Designing a minibinder against a Ralstonia HlyB domain protein

The target is the haemolysin activator HlyB C-terminal domain-containing protein from Ralstonia.

Target sequence, possibly a single domain: MYKRQNRYTVRGFDGQLTLAAEDGWYWRNELAWRVAGQAIYGGIDVGKVHGPSAESLLGEQLVGAVIGVRGRVPSGRYATVNYDLSFGWPLSKPAGFRTERPAVMAQVGVEF

Starting binder: GYTLDNILTVPRYDPDTDRIIRGVIEVEVDVDDDGNIVSESLVITVDAPPSATDFVDEIERIGREMFANALAIVQN

This is the structural model for those sequences.
């Protein structure tokens, strides 16, 4: 079983590559300001893997930064549309760990 | 106002039970426009067998430290 660090645990990366090893953790840190019922946010995320397999990786740590907006908008009487749009940048990554800058992420969902 | 949100997730392979155990710590502090704390929470969730007491203690200790640090940051 492997623990992975990529754009799904550490924001600021485009998801081309992943660090994986026997163990790991990730830590998300965020400040969000409420504006007109939406939120503008910024954050710093850290992810790390460790274990014997980590010695063969390009490195063991990803650090990324993100800014974005998220919100919820009513759609009819029974549905709510939620969205999250963000721009991210790697702050720390192993040499040779490829990722495009900025990493643009958009997510839209519907809640009933 | 603003919200400070810190989430630490620690998945770990437990060889004694051959399963993934997991600790999740979330600290959330809401601050109003005057700089006053209007709500604060520390939620610790540990998915582990009862025998993993060292892991539970480790997660709880880290969680209390994260909570204290978040309050100090907001108040300074």
């Amino acid at each position: 079983m492997y623990k992975r660090q990529n754009r799904y645990t550490v924001r600021g990366f485009d998801g081309q590559l992943t660090l994986a090893a026997e163990d790991g953790w990730y830590w998300r840190n965020e400040l969000a300001w409420r504006v007109a019922g939406q939120a503008i946010y910024g954050g710093i995320d850290v992810g790390k893997v460790h274990g014997p397999s980590a010695e063969s990786l390009l490195g063991e740590q990803l650090v990324g930064a993100v800014i974005g907006v998220r919100g919820r908008v009513p759609s009819g009487r029974y549905a709510t549309v939620n969205y999250d749009l963000s721009f991210g940048w790697p702050l720390s990554k192993p040499a040779g760990f490829r990722t495009e800058r900025p990493a643009v992420m958009a997510q839209v969902g519907v809640e009933f | 106002g603003y919200t400070l949100d810190n989430i630490l997730t620690v998945p770990r392979y437990d060889p004694d039970t051959d399963r993934i155990i997991r600790g999740v710590i979330e600290v959330e502090v809401d601050v109003d426009d005057d700089g006053n704390i209007v709500s604060e929470s520390l939620v610790i969730t540990v998915d582990a067998p009862p025998s993993a007491t060292d892991f539970v203690d480790e997660i709880e200790r880290i969680g209390r430290e994260m909570f204290a640090n978040a309050l100090a940051i907001v108040q300074n």

All structures and outcomes here are computational predictions about the interface, not measurements.

What does the mutation G1Y, at a binder glycine that only grazes target A32, W33 and R34, do to the interaction? It is predicted to loosen it, so the starting binder remains the working design. The variant cannot be placed reliably on the target; perhaps a bulky ring fits poorly here.

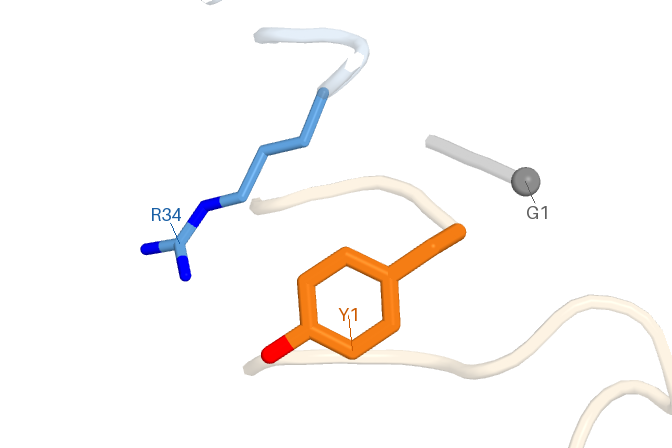
G1Y beside target R34, with the old residue in gray, the new one in orange and the target's residues in blue. The close-ups each come from a single predicted structure, whose polar contacts are dashed; the text counts only contacts that most of the models share.

Keep or toss I7P, where the isoleucine's backbone hydrogen-bonds to that of target R28? Toss; predicted binding worsens. No dependable binding arrangement emerges. Proline lacks a backbone amide hydrogen and probably disrupts the pairing between binder and target strands.

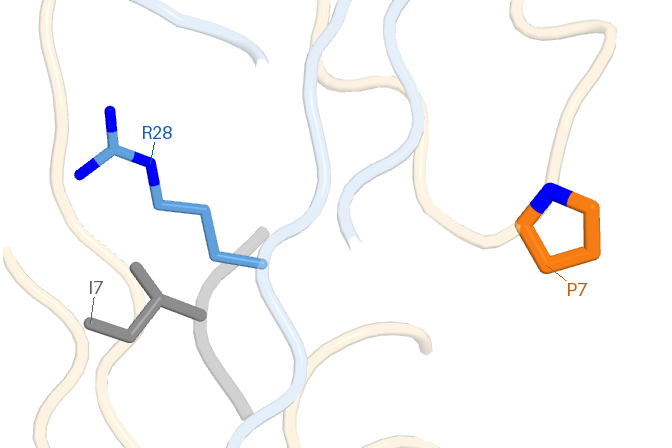
I7P overlaid on the working design's pose, near target R28.

Does binding survive L8V, which changes a leucine resting against target W27? No, it is predicted to weaken greatly, and L8 stays. The binder's placement becomes uncertain. Valine may be too short to reach the tryptophan ring.

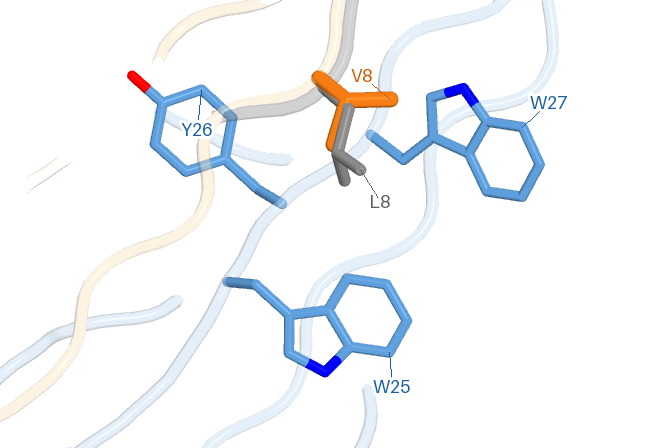
L8V overlaid on the working design's pose, near target W25, Y26 and W27.

What does L8K, at that same leucine against target W27, do to the interaction? It loosens the modelled interaction sharply and is discarded. Again there is no trustworthy pose. Lysine is long but charged, so the two rounds together suggest a need for both reach and nonpolar character.

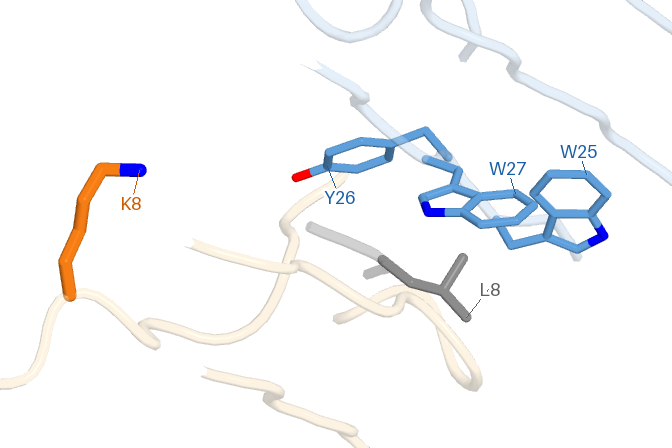
L8K overlaid on the working design's pose, near target W25, Y26 and W27.

Keep or toss I20N, where the isoleucine on the binder's second strand leans on target M1? Keep; predicted binding improves, and this becomes the working design. The asparagine hydrogen-bonds to target K3, so a polar side chain may suit this largely polar stretch of the target.

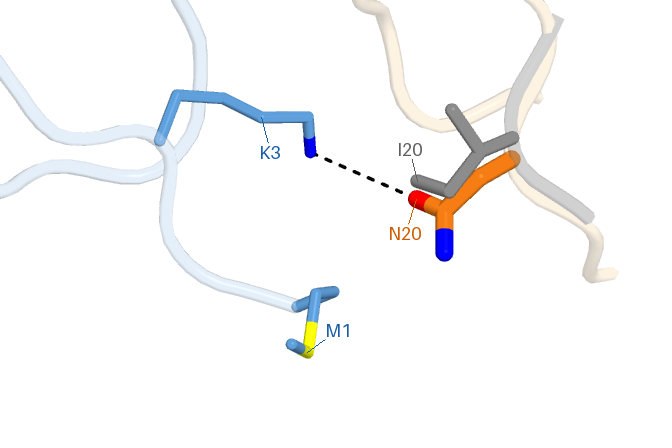
I20N with target M1 and K3.

Does binding survive L4P, at a leucine lying against target L31? No, computed binding weakens greatly, and L4 stays. The variant has no reliable pose. Proline likely both sacrifices the nonpolar contact and distorts the pairing strand.

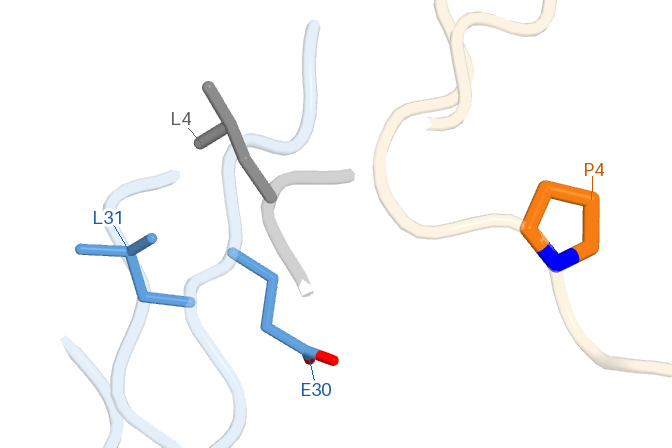
L4P overlaid on the working design's pose, near target E30 and L31.

What does G1K/T9L/Y13Q do to the interaction? In the working design, G1 pairs its backbone with target R34, T9 pairs with and rests on target Y26, and Y13 has a backbone hydrogen bond with target D23. The predicted interaction loosens sharply, and all three mutations are dropped. With no credible pose and simultaneous changes, this round cannot assign blame.

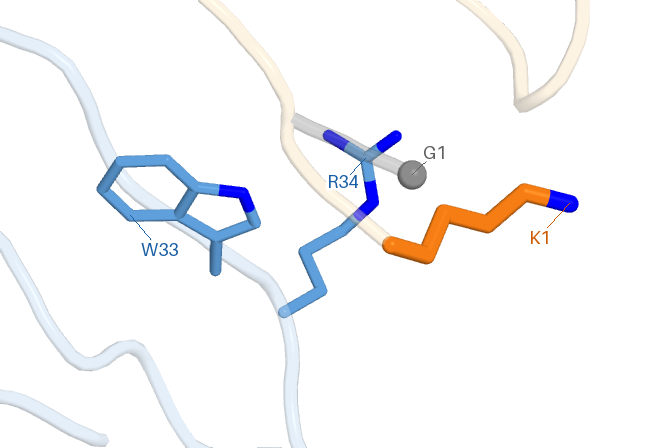
G1K overlaid on the working design's pose, near target W33 and R34.

Keep or toss D5R, where the aspartate pairs backbone to backbone with target E30? Keep; binding is expected to improve, and R5 joins the working design. The same backbone bond remains, so the contacts do not explain the gain. Plausibly, a positive charge suits the neighbouring glutamate better than a negative one.

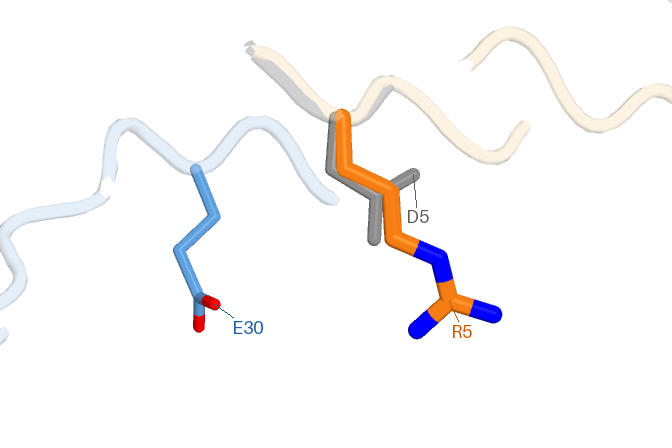
D5R with target E30.

Does binding survive Y13Q alone, at the tyrosine that has a backbone hydrogen bond with target D23? No, it is predicted to weaken greatly, so Y13 stays. Glutamine loses that bond and only brushes target M1, K3 and D23. The ring may help seat this end of the strand, and its loss could account for the G1K/T9L/Y13Q result.

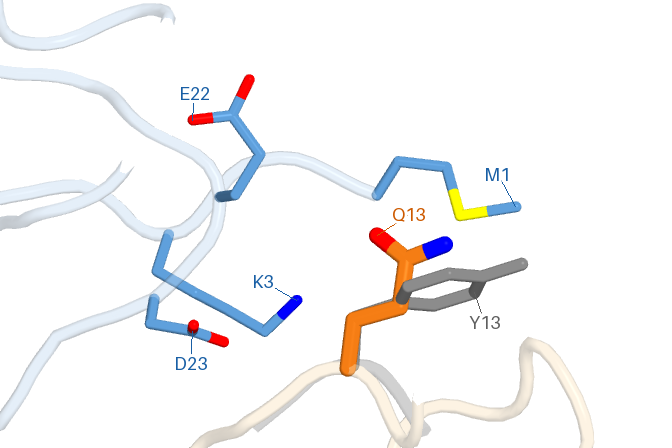
Y13Q with target M1, K3, E22 and D23.

What does I7T/T9F/P11A do to the interaction? Beforehand, I7 pairs with target R28, T9 pairs with and rests on target Y26, and P11 sits against target K3. The modelled interaction tightens, and all three mutations enter the working design.

Both backbone pairings persist. F9 now lies against target N6, Y8 and Y26, while A11 touches target N6 and Y8 and pairs with the backbone of target G24. Elsewhere, binder D18 gains a salt bridge to target R4, and binder R5 gains one to target E30 while nearing the like-charged target R70. Phenylalanine probably covers an aromatic patch and alanine supplies the amide hydrogen proline lacks, but no mutation can be credited alone.

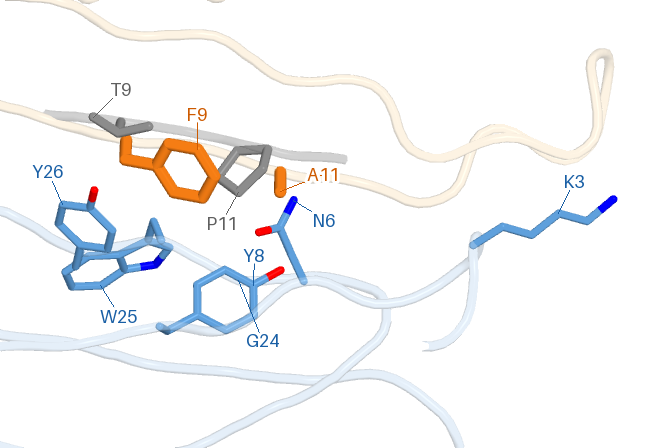
P11A and T9F with target K3, N6, Y8, G24, W25 and Y26.

Keep or toss D18L/R22Q/D32Q, where D18 forms a salt bridge with target R4, R22 grazes target N6 and D32 grazes target R34? Either; predicted binding is about the same, and the working design stands. L18 and Q22 make no lasting contact, Q32 remains marginal, and nearby contacts reshuffle. The salt bridge appears dispensable.

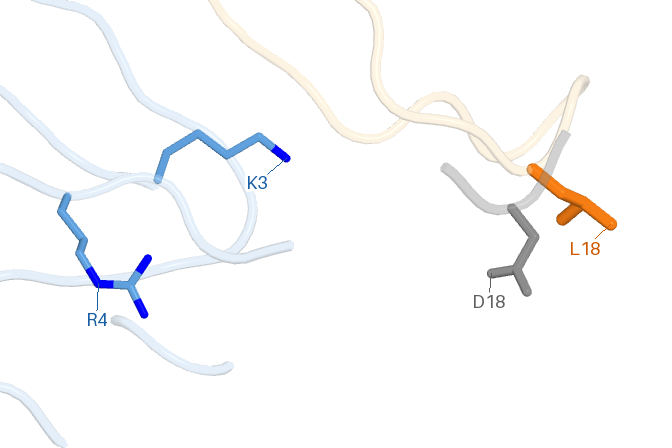
D18L with target K3 and R4.

Does binding survive N6D, at the binder asparagine that hydrogen-bonds to target N29? No, computed binding weakens, and the asparagine stays. Aspartate loses the bond and merely skims target W27 through E30. Its side chain cannot donate a hydrogen bond, and its charge may be unwelcome near target E30.

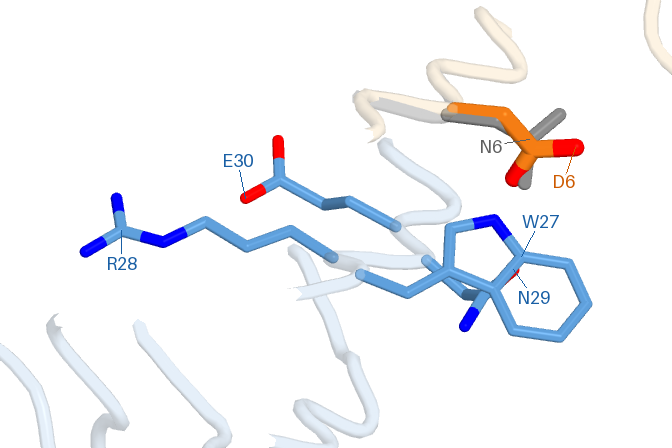
Binder N6D with target W27, R28, N29 and E30.

What does V10N, at a valine in faint contact with target G24 and W25, do to the interaction? Nothing notable; the predicted interaction holds, and V10 is retained. Asparagine settles against target W25 while binder L8 loses its contact with that ring, one of several shifts that may cancel out.

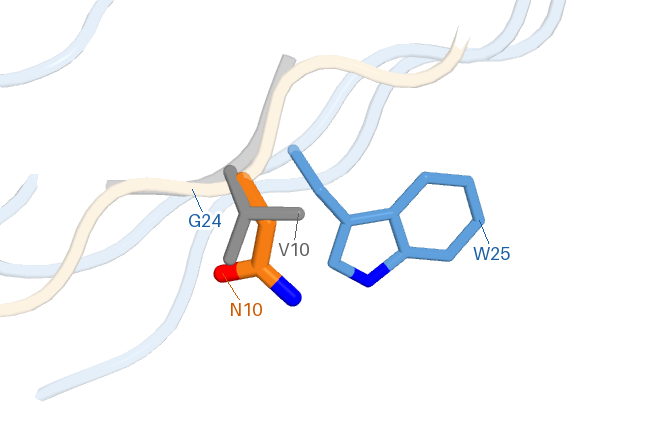
V10N with target G24 and W25.

Keep or toss T7E/N20T/V31N? Here T7 pairs with target R28, N20 hydrogen-bonds to target N6 and E22, and V31 has a backbone hydrogen bond with target R34. Either would do; modelled binding is essentially unaffected, and the working design stands. E7 adds a salt bridge to target R28 and both touches and hydrogen-bonds to target Y26. T20 loses the asparagine's bonds, and N31 keeps the backbone bond. Gains may offset losses.

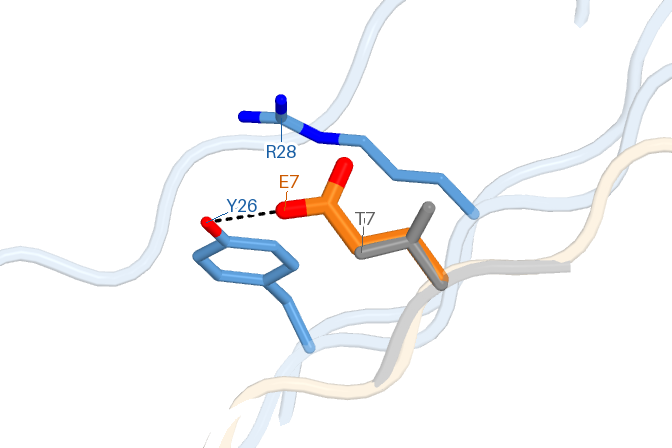
T7E with target Y26 and R28.

Does binding survive L4V/Y13I/R19K? At present, L4 rests on target L31, R19 grazes target K3, and Y13 lies against target R4 and E22, with backbone bonds to target E22 and D23. Yes, predicted binding is about intact, though the mutations are not adopted. V4 scarcely reaches target L31 and K19 has no stable contact, but I13 still touches target E22 and bonds to target D23. Given the glutamine result, hydrophobic bulk may matter more at position 13 than the ring itself.

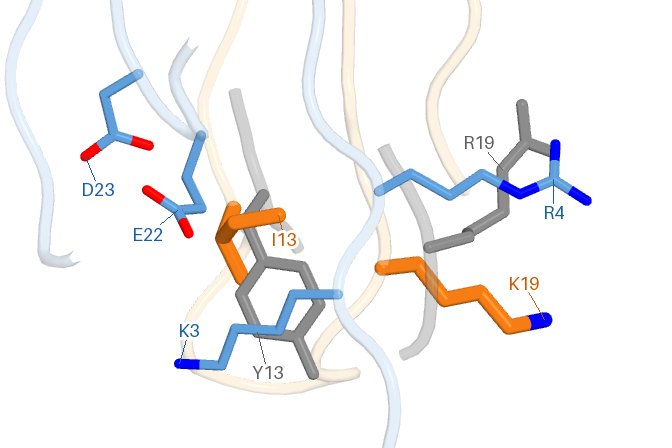
Y13I and R19K with target K3, R4, E22 and D23.

What does A11L do to the interaction, given that the alanine touches target N6 and Y8 and pairs with target G24? It loosens the computed interaction, so A11 stays. Leucine keeps those contacts and adds a backbone hydrogen bond with target Y8, but binder F9 loses its contact with that tyrosine, and binder D18 and N20 lose their links to target R4 and E22, respectively. The larger side chain probably crowds its neighbours.

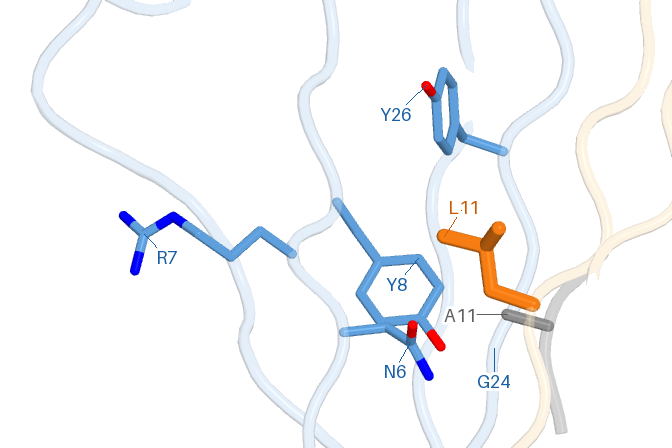
A11L with target N6, R7, Y8, G24 and Y26.

Keep or toss N20M, where the asparagine hydrogen-bonds to target N6 and the backbone of target E22? Either; expected binding hardly changes, and N20 remains. Methionine instead lies along target R4 and Q5, while binder R22 picks up a hydrogen bond to target N6. These contacts may compensate, so polarity at position 20 seems optional.

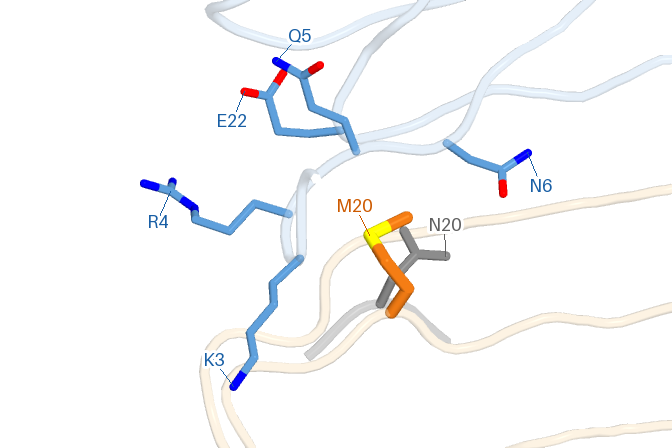
N20M with target K3, R4, Q5, N6 and E22.

Does binding survive T3M, at a threonine that pairs with target A32 and hydrogen-bonds to target R34? Yes, it is predicted to hold, and the working design keeps T3. Methionine loses the bond to target R34 but preserves the backbone pairing, which is probably what counts here.

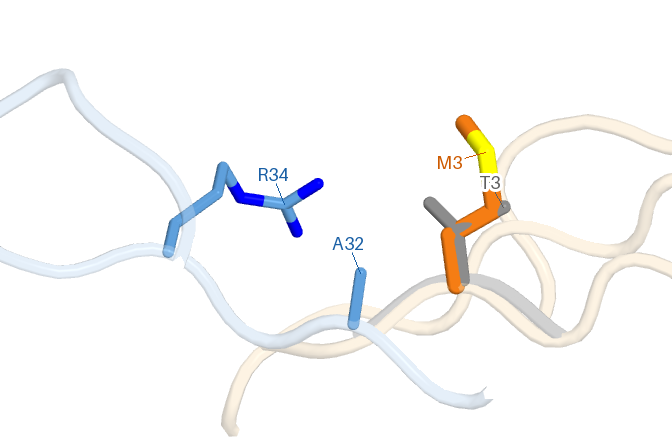
T3M with target A32 and R34.

What does Y2R/L4I/R12G do to the interaction? Y2 lies across target L31 and W33, L4 rests on target L31, and R12 skims target E22 and D23. The predicted interaction loosens sharply, and the set is discarded. R2 retains only target W33, I4 hardly reaches target L31, and G12 just brushes target D23. Uncovering target L31 is one possible cause and glycine's flexibility in a strand another, but the round cannot separate them.

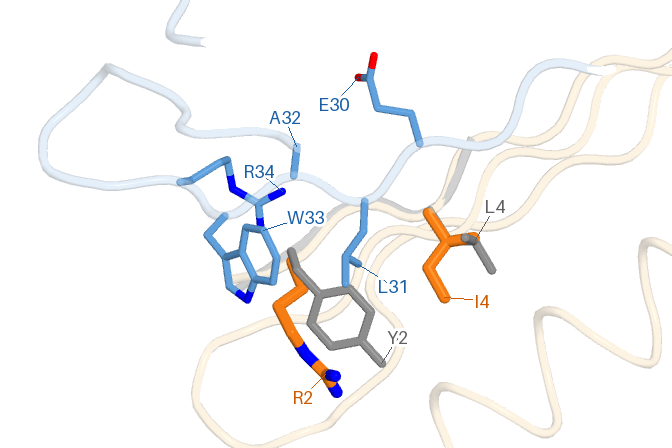
Y2R and L4I with target E30, L31, A32, W33 and R34.

Which design comes out best? It carries D5R/I7T/T9F/P11A/I20N, has a confidently modelled interface, and is predicted to bind far better than the start.

Its sequence: GYTLRNTLFVARYDPDTDRNIRGVIEVEVDVDDDGNIVSESLVITVDAPPSATDFVDEIERIGREMFANALAIVQN

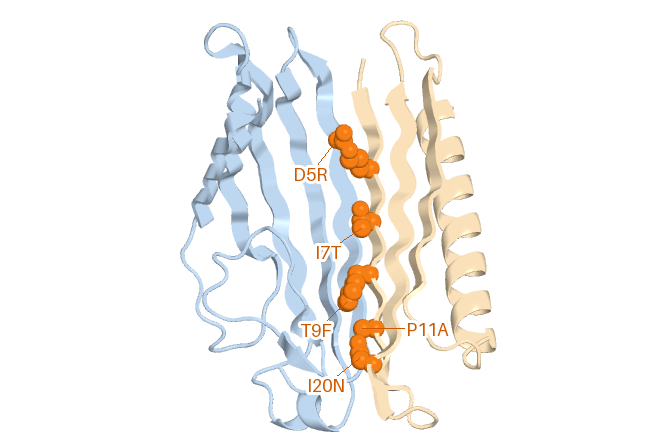
The whole final complex, with the target in pale blue, the binder in pale orange and the side chains changed from the start as orange spheres.

What does this target want from a binder? The predictions favor an unbroken strand, binder positions 1 to 13, whose odd-numbered residues pair with the target's backbone from R34 back to E22. Along it, they favor leucine at 8 against target W25 and W27, asparagine at 6 for target N29, arginine over aspartate at 5 beside target E30, and hydrophobic bulk at 13 against target E22. Combined mutations also point to an aromatic ring at 9 over target Y8 and Y26, and to tyrosine at 2 with a nonpolar residue at 4 by target L31 and W33. Position 11 does best with a small alanine, while 3, 10 and 18 appear tolerant, and 20 accepts asparagine or methionine.

The predictions argue against proline at binder positions 4 or 7, tyrosine at 1, aspartate at 6, valine or lysine at 8, leucine at 11 and glutamine at 13. They also favor judging the interface as a whole, since a new hydrogen bond or salt bridge may bring nothing when other contacts are lost.